# Reshaping a nanobody against a Clostridium DUF6916 protein

A phenylalanine sits in a loop of the target, a DUF6916 domain-containing protein from Clostridium, with lysines, an aspartate and an asparagine close by. Our binder, a nanobody, is modelled against this mix of oily and polar groups. Nobody has measured binding here, and every structure and effect below is a computer prediction.

Target: MLGAFTNKTFSVGDIFKVSDDEENFFEIVLVKVSEGKYKMSNAKRDPFTLIFKRKKDIFINQGTYKIEQEKVGIFHIFMTPMLPLDGDQEAYYYQACFS

Starting nanobody: QVQLQESGGGLVQAGDSLRLSCTTSGSTSRISVVGWFRQAPGEEREFGASIDGLGYAKYADSVKGRFTISRDNAKNTVYLQMNSLKAEDTAVYYCAAIPQGKRWTEENFAYWGQGTQVTVSS

The two are predicted to dock like this:
């Protein structure tokens, strides 16, 4: 687990290569980093959420996926499909929460 | 393994409505898009409609406005509501699905049901 990640580890525009158990690959783009308004007392890391965007050609269910990312290498994250930002009906959006 | 089972076909009159059901079972987390295709006698199978896990639908032009695809995730069931049926809608209707992580193309529908007959008499 890459528990060292923070809301500063990644930047909007960063490319994440997602793969499944069948070695199928596609890319998603980080479009938003959201952080919690309130920090939990004594927490070592402020909670944050990464929001990703992909054109509507590949839909994936919620689940844990292998990620290859240039800055940090390979890790696994749980992602969930979400409603589009700003009503953008032309894309799929996914979120990953870190706490 | 994924299984798809269609139901709800039958004989109706032109102008009638009919609702088809497709129940999915087995490893349902391995499918991302469920759709309906149809094949008239002597014709190639053609795309009708599809729906993804968030409920976004696509329709072929020939059925747009008359057919509505929907899903009930609690029942693992996808519905095709067919209104204002015409004789040209007579076909075997197949439920099909795209494996998770695959691009939406007609060629990537890899799981198929056995089909249900819809006959529209004029």
């Amino acid at each position: 687990m890459l528990g060292a990640f923070t809301n500063k580890t990644f930047s909007v525009g960063d490319i994440f290569k997602v793969s499944d158990d069948e070695e199928n690959f596609f890319e998603i783009v980080l479009v938003k980093v959201s952080e919690g308004k309130y920090k939990m007392s004594n927490a070592k890391r402020d909670p944050f959420t990464l929001i990703f965007k992909r054109k509507k050609d590949i839909f994936i269910n919620q689940g844990t996926y292998k990620i290859e990312q240039e800055k940090v290498g390979i890790f696994h994250i749980f992602m969930t499909p979400m409603l589009p930002l700003d009503g953008d009906q032309e894309a799929y959006y996914y979120q990953a929460c870190f706490s | 393994q994924v299984q798809l089972q269609e139901s709800g076909g039958g004989l109706v009159q032109a102008g009638d409505s009919l609702r088809l059901s497709c129940t999915t079972s087995g490893s349902t987390s391995r499918i991302s898009v469920v759709g309906w295709f149809r094949q008239a006698p002597g014709e190639e199978r053609e795309f009708g409609a599809s729906i993804d896990g968030l409920g976004y639908a696509k329709y072929a032009d020939s059925v747009k406005g008359r057919f509505t695809i929907s899903r009930d995730n609690a029942k693992n069931t996808v519905y095709l509501q067919m209104n204002s049926l015409k004789a040209e809608d007579t076909a075997v209707y197949y439920c099909a699905a795209i494996p998770q992580g695959k691009r939406w193309t007609e060629e990537n529908f890899a799981y198929w049901g056995q089909g249900t007959q819809v006959t529209v008499s004029s």

Residues are numbered sequentially along each chain, not by an antibody scheme. Every change is in the nanobody, and each variant is built on and compared with the baseline, the best design so far.

1. L54, in CDR2, rests against target F59 and P81. Does L54F preserve, improve or reduce predicted binding? It reduces it. The model cannot place this variant reliably, and a rigid ring may fit the spot less easily than leucine.

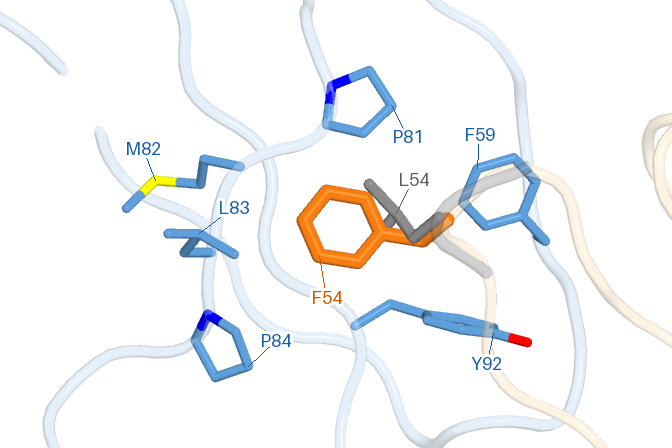
L54F near target F59, P81 and Y92, with the old side chain gray, the new one orange and target residues blue. Only one of the repeated predictions is pictured each time, with dashes for its possible hydrogen bonds; the text goes by what most predictions agree on, which may be fewer bonds.

2. G53 in CDR2 grazes target F59. R103 in CDR3 forms a salt bridge with target D57, close to the target's like-charged R54 and K55. Is the G53S and R103Y variant predicted to bind worse than the baseline? Yes, far worse. No dependable complex emerges, and either change could be responsible.

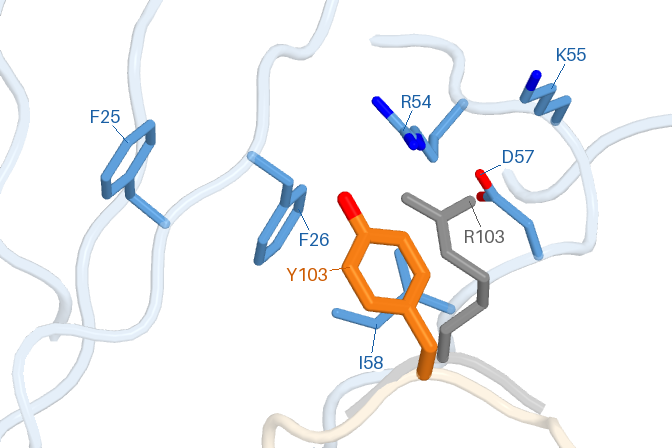
R103Y near target R54, K55, D57 and I58.

3. Binder G53 and L54 both lie beside target F59. Does G53P with L54M outperform the baseline in predicted binding? It does, and becomes the new baseline. Both new side chains lean on F59, and binder R103 picks up target I58, though binder D52 leaves F59 and Q100 loses a hydrogen bond to target N61. Proline may stiffen CDR2 while adding oily surface, but the two changes share the credit.

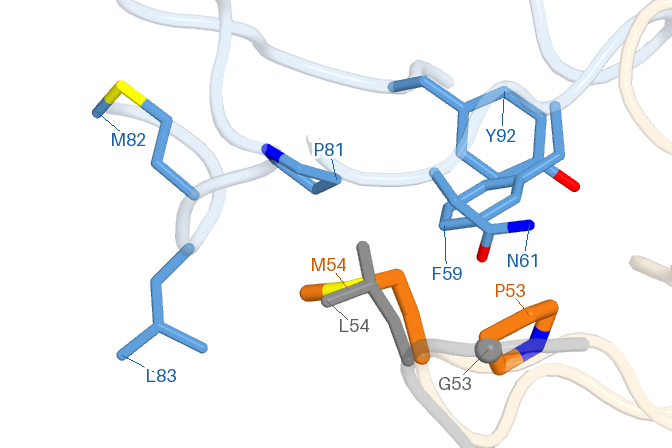
G53P and L54M near target F59, P81 and Y92.

4. Binder Y56, in CDR2, lies against target K56, Q89 and Y92. What is the predicted verdict on Y56K? Detrimental. The lysine only brushes target K56 and E90, although binder M54 gains contact with Y92. It probably suffers from lost contact and from bringing one positive charge near another.

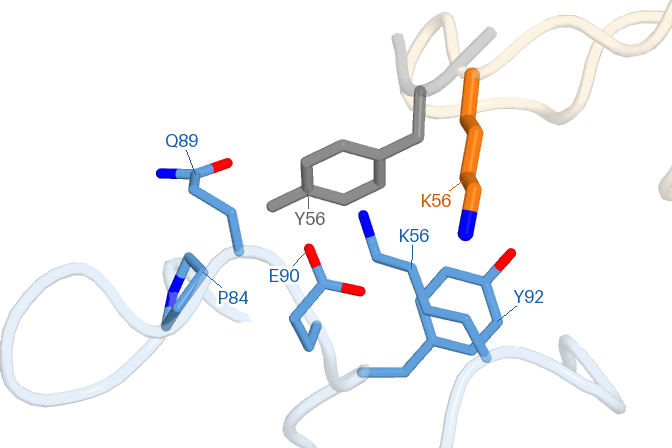
Y56K near target K56, Q89, E90 and Y92.

5. Binder R103 now pairs with target D57 and touches I58. What does R103S do to predicted binding? It reduces it. Serine hardly reaches either residue, which suggests it is too short for this position.

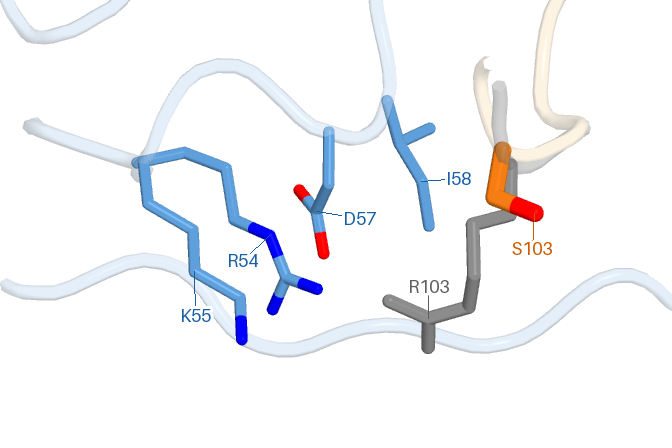
R103S near target R54, K55, D57 and I58.

6. R30 in CDR1 forms a salt bridge with target E22, while D52 in CDR2 touches and hydrogen-bonds to target Y92. Is R30K with D52N expected to bind worse than the baseline? Yes, much worse, with no trustworthy placement. Both changes look mild, but lysine alters the salt bridge geometry and asparagine is a weaker hydrogen-bond acceptor than aspartate. Either could matter.

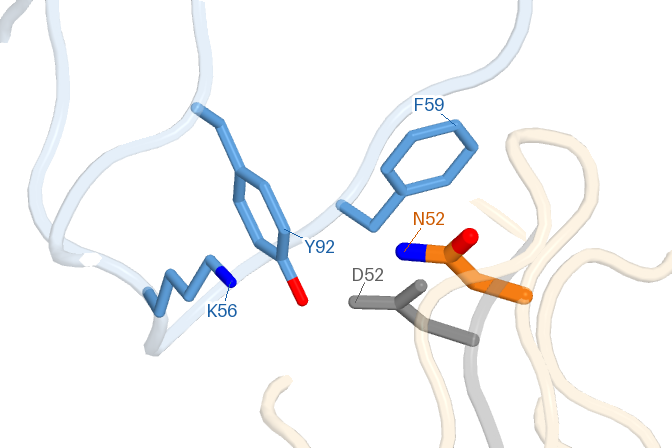
D52N near target K56, F59 and Y92.

7. Q100, in CDR3, hydrogen-bonds to target Y65 and the backbone of N61. Does Q100M beat the baseline in the prediction? No, it falls far short, and the model finds no convincing fit. Methionine is about glutamine's size but lacks its amide, so that polar tip probably matters.

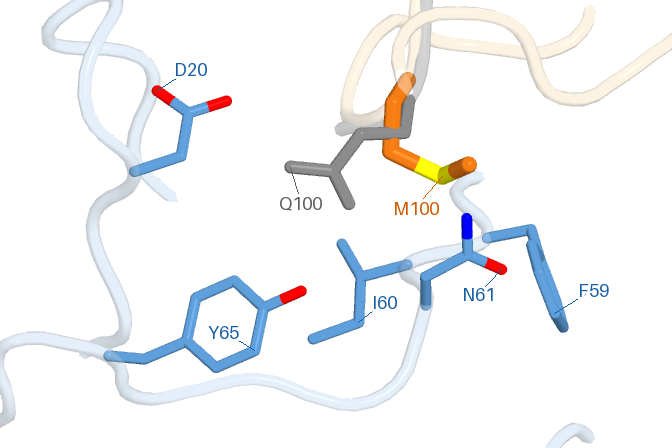
Q100M near target I60, N61 and Y65.

8. W104, in CDR3, makes a backbone-to-backbone hydrogen bond with target D57. The computed verdict on W104R? Beneficial, so it joins the baseline. The backbone bond stays, and binder R103 loses touch with target I58. These contacts do not explain the gain, though a positive charge may suit the neighborhood of D57.

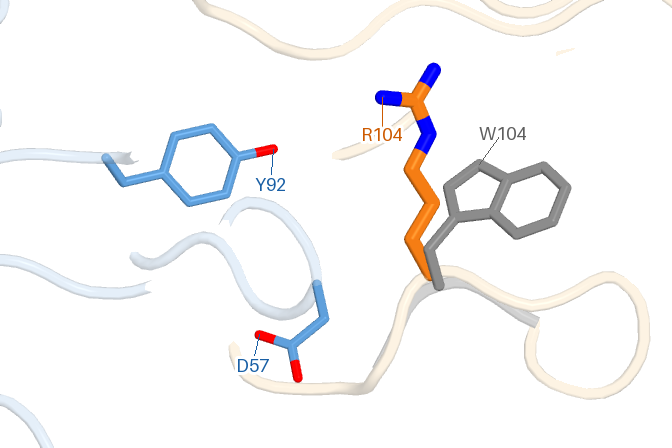
W104R near target D57 and Y92.

9. V34 in CDR1 has no consistent contact with the target, while binder M54 touches target F59 and Y92. Is predicted binding preserved, improved or reduced by V34I with M54L? Reduced. Leucine reaches the same rings and I34 still makes no lasting contact, so the contacts leave the loss unexplained.

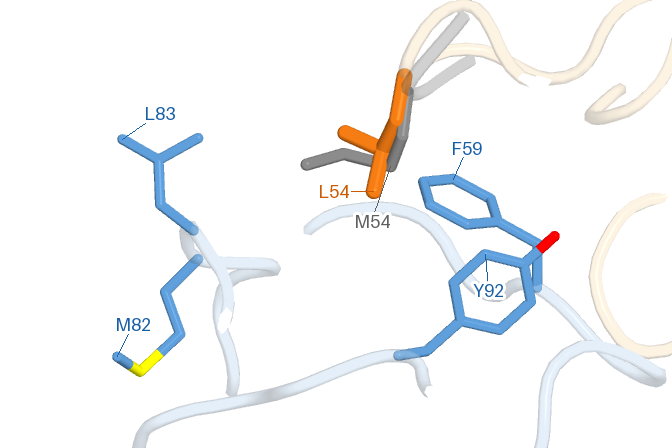
M54L near target F59, M82 and Y92.

10. Binder P53 sits against target F59, and binder Q100 touches target I60 while bonding to N61 and Y65. Is P53L with Q100R predicted to be worse than the baseline? Yes, by a wide margin, and its position on the target is uncertain. Losing proline's rigidity or glutamine's amide could each account for that.

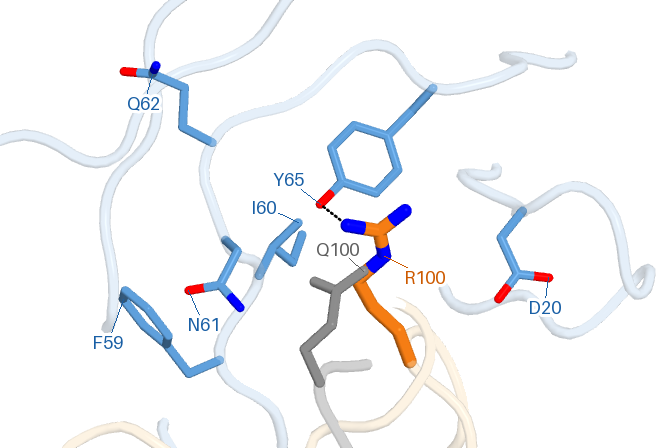
Q100R near target I60, N61 and Y65.

11. Next to Q100 and its bonds to target N61 and Y65, binder G101 makes a backbone hydrogen bond with target F59. Does Q100Y with G101F outperform the baseline in the model? No, it does far worse. Y100 keeps glutamine's contacts, and F101 trades the backbone bond for a patch formed by target V18, S19, D20, N24, F26, I60 and Y65. However, binder S29 and I31 lose their bonds to N61, and S32 leaves F59. The added bulk may push CDR1 away.

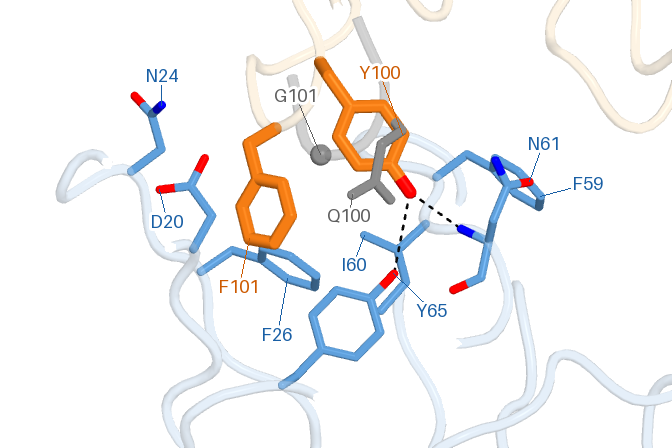
Q100Y and G101F near target D20, F26, I60, N61 and Y65.

12. S29 in CDR1 bonds through its backbone to target N61, as binder G101 does to target F59. What is the predicted verdict on S29L with G101F? Beneficial, and both are carried forward. L29 keeps its bond and adds side-chain contact with N61, while F101 covers the patch around target V18, F26, I60 and Y65. Binder Q100 regains a bond to N61, and R103 returns to target I58. Burying an aromatic ring plausibly helps, and the contrast with variant 11 casts suspicion on Q100Y, though neither variant isolates a change.

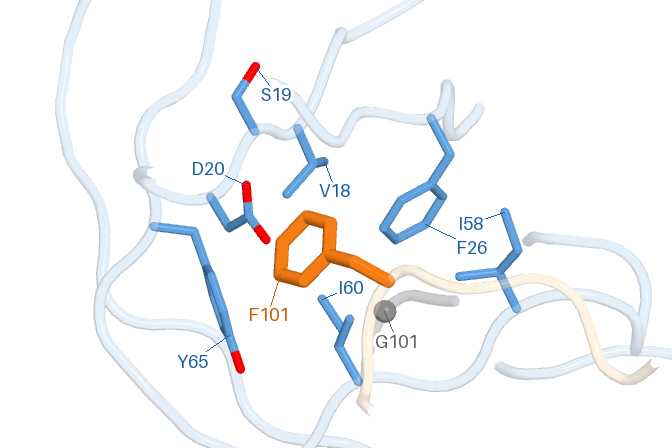
G101F near target V18, D20, F26, I60 and Y65.

13. Binder Y56 now only skims target K56, and binder R103 contacts target D57 and I58. How does predicted binding respond to Y56T with R103L? It is preserved, and the baseline stays. T56 touches and hydrogen-bonds to the target's K56, while L103 rests on D57 and I58. The salt bridge may be dispensable if the side chain still reaches both, or the threonine may offset a loss.

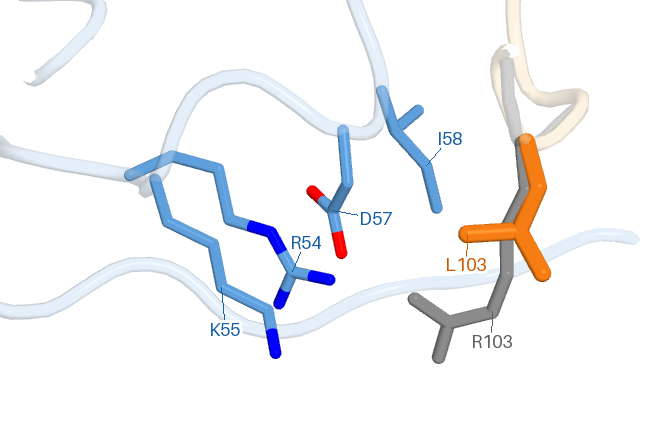
R103L near target R54, K55, D57 and I58.

14. T28 in CDR1 grazes target N61, and binder D52 hydrogen-bonds to target Y92. Is T28Q with D52Y expected to be worse than the baseline? Yes, far worse. Q28 stays marginal, and Y52 touches Y92 without bonding to it. The missing bond is the likelier cause.

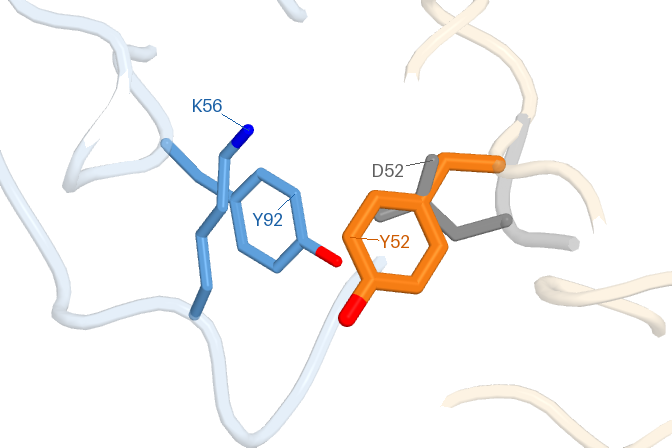
D52Y near target K56 and Y92.

15. In CDR1, T28 lies at the edge of target N61 and I31 bonds to it through the backbone. Does T28A with I31V surpass the baseline in predicted binding? No, it is on par and is not kept. A28 makes no steady contact and V31 retains the backbone bond, so both side chains seem to tolerate trimming.

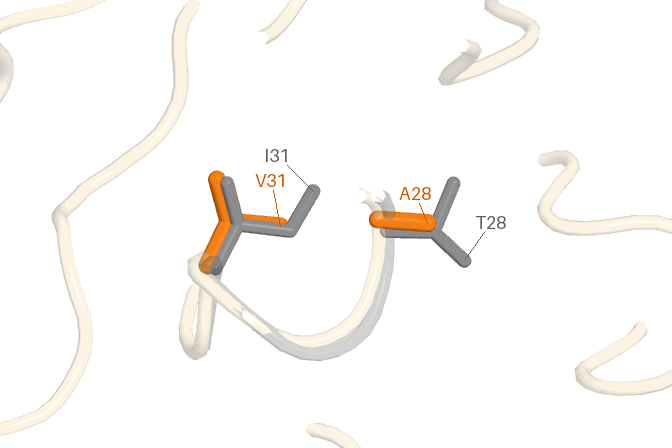
T28A and I31V, with no target residue close enough to be drawn.

16. Binder D52 touches target Y92 and hydrogen-bonds to it. The computed verdict on D52L alone? Strongly detrimental. Leucine meets target F59 and Y92 but cannot make the bond, and binder M54 loses contact with Y92. Together with variants 6 and 14, this suggests a need for aspartate's small, charged acceptor.

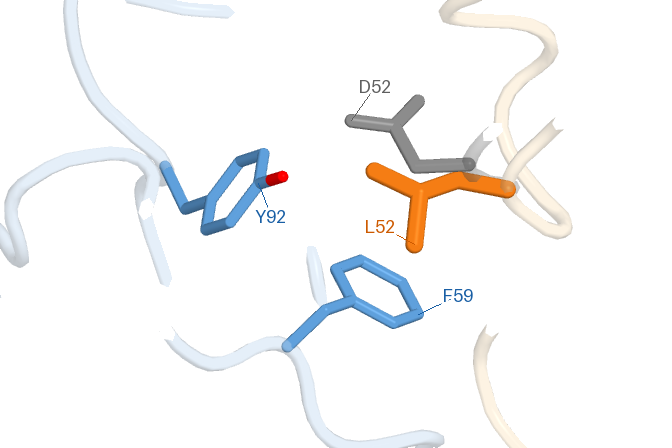
D52L near target F59 and Y92.

17. Binder L29 leans on target N61, and binder F101 covers the patch around target F26. Do L29S and F101M preserve, improve or reduce predicted binding? They reduce it. S29 keeps only its backbone bond. M101 reaches most of the patch and restores the backbone bond to target F59, but misses N24, and binder R103 leaves target I58. Lost surface contact at either position could explain the drop.

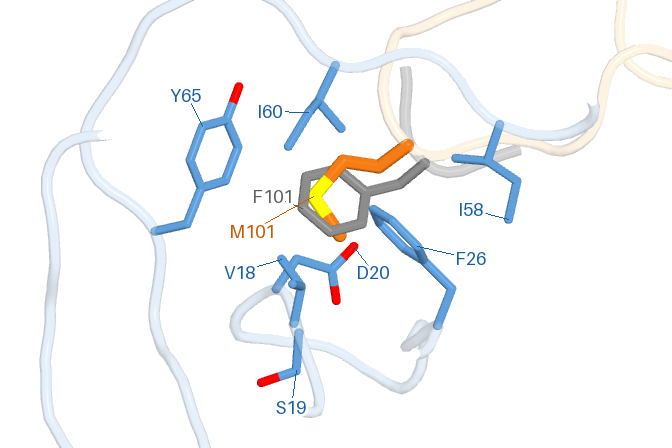
F101M near target V18, D20, F26, I60 and Y65.

18. The ring of binder F101 reaches from target V18 and S19 to I60 and Y65. Is F101L predicted to bind worse than the baseline? Yes, it is. Leucine misses target V18, S19 and N24, and binder Q100 and M54 also lose contacts. New salt bridges from binder K102 to target D20 and E22 do not compensate, so the patch seems to prefer a broad ring.

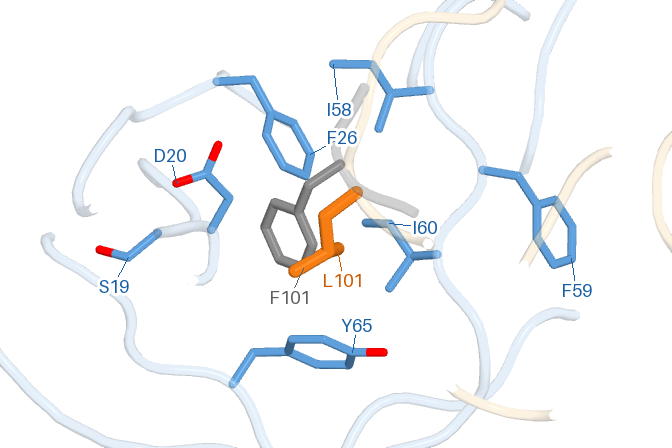
F101L near target D20, F26, I60 and Y65.

19. Binder F101 touches both oily and polar target residues, including F26 and D20. Does F101R outperform the baseline in the prediction? No, it does far worse. Arginine forms a salt bridge with target D21 and hydrogen bonds to the backbones of S19 and F59. But it abandons target V18, N24 and F26, and its binder neighbors Q100 and K102 each lose a hydrogen bond. The new polar contacts apparently cannot replace a buried hydrophobic ring.

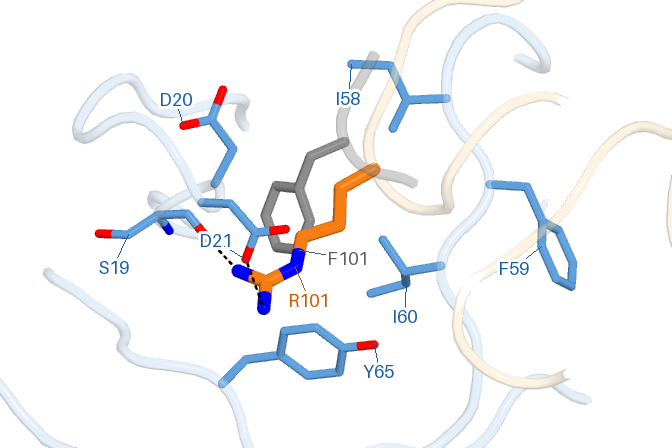
F101R near target S19, D20, D21, I60 and Y65.

The best design overall is variant 12, which carries S29L, G53P, L54M, G101F and W104R. It is predicted to bind far better than the starting nanobody, with a confidently modelled interface.

Final nanobody: QVQLQESGGGLVQAGDSLRLSCTTSGSTLRISVVGWFRQAPGEEREFGASIDPMGYAKYADSVKGRFTISRDNAKNTVYLQMNSLKAEDTAVYYCAAIPQFKRRTEENFAYWGQGTQVTVSS

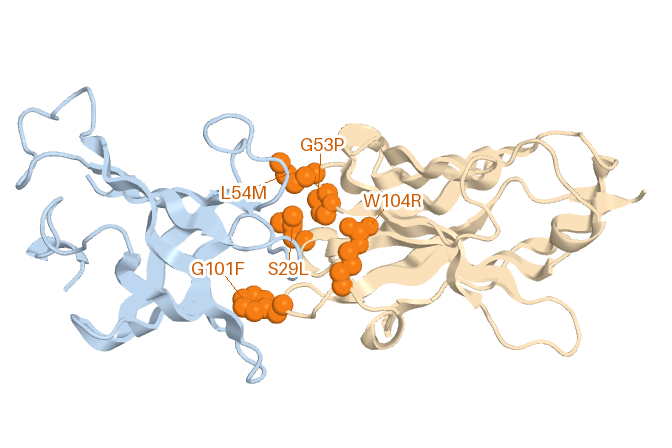
The final complex, with the target pale blue, the binder pale orange and the side chains that differ from the start as orange spheres.

So what does this target want? The predictions favor hydrophobic contact arranged around a few precise polar groups. Binder position 101 does best with phenylalanine on the patch around target V18, F26, I60 and Y65. Proline at 53 and methionine at 54 are favored as a pair against target F59. The polar anchors are binder D52, bonded to target Y92, and binder Q100, bonded to target N61 and Y65. Every variant replacing either does far worse.

Binder positions 29, 31 and 104 bond through their backbones, which leaves some freedom in the side chain. The best design has leucine at 29 and arginine at 104, and valine appears tolerated at 31. Position 103 seems to need enough length to reach target D57 and I58, as arginine and leucine do.

The predictions argue against phenylalanine at binder position 54, lysine at 56, serine at 103, and leucine or especially arginine at 101. At that position, extra salt bridges are a poor trade for the aromatic ring.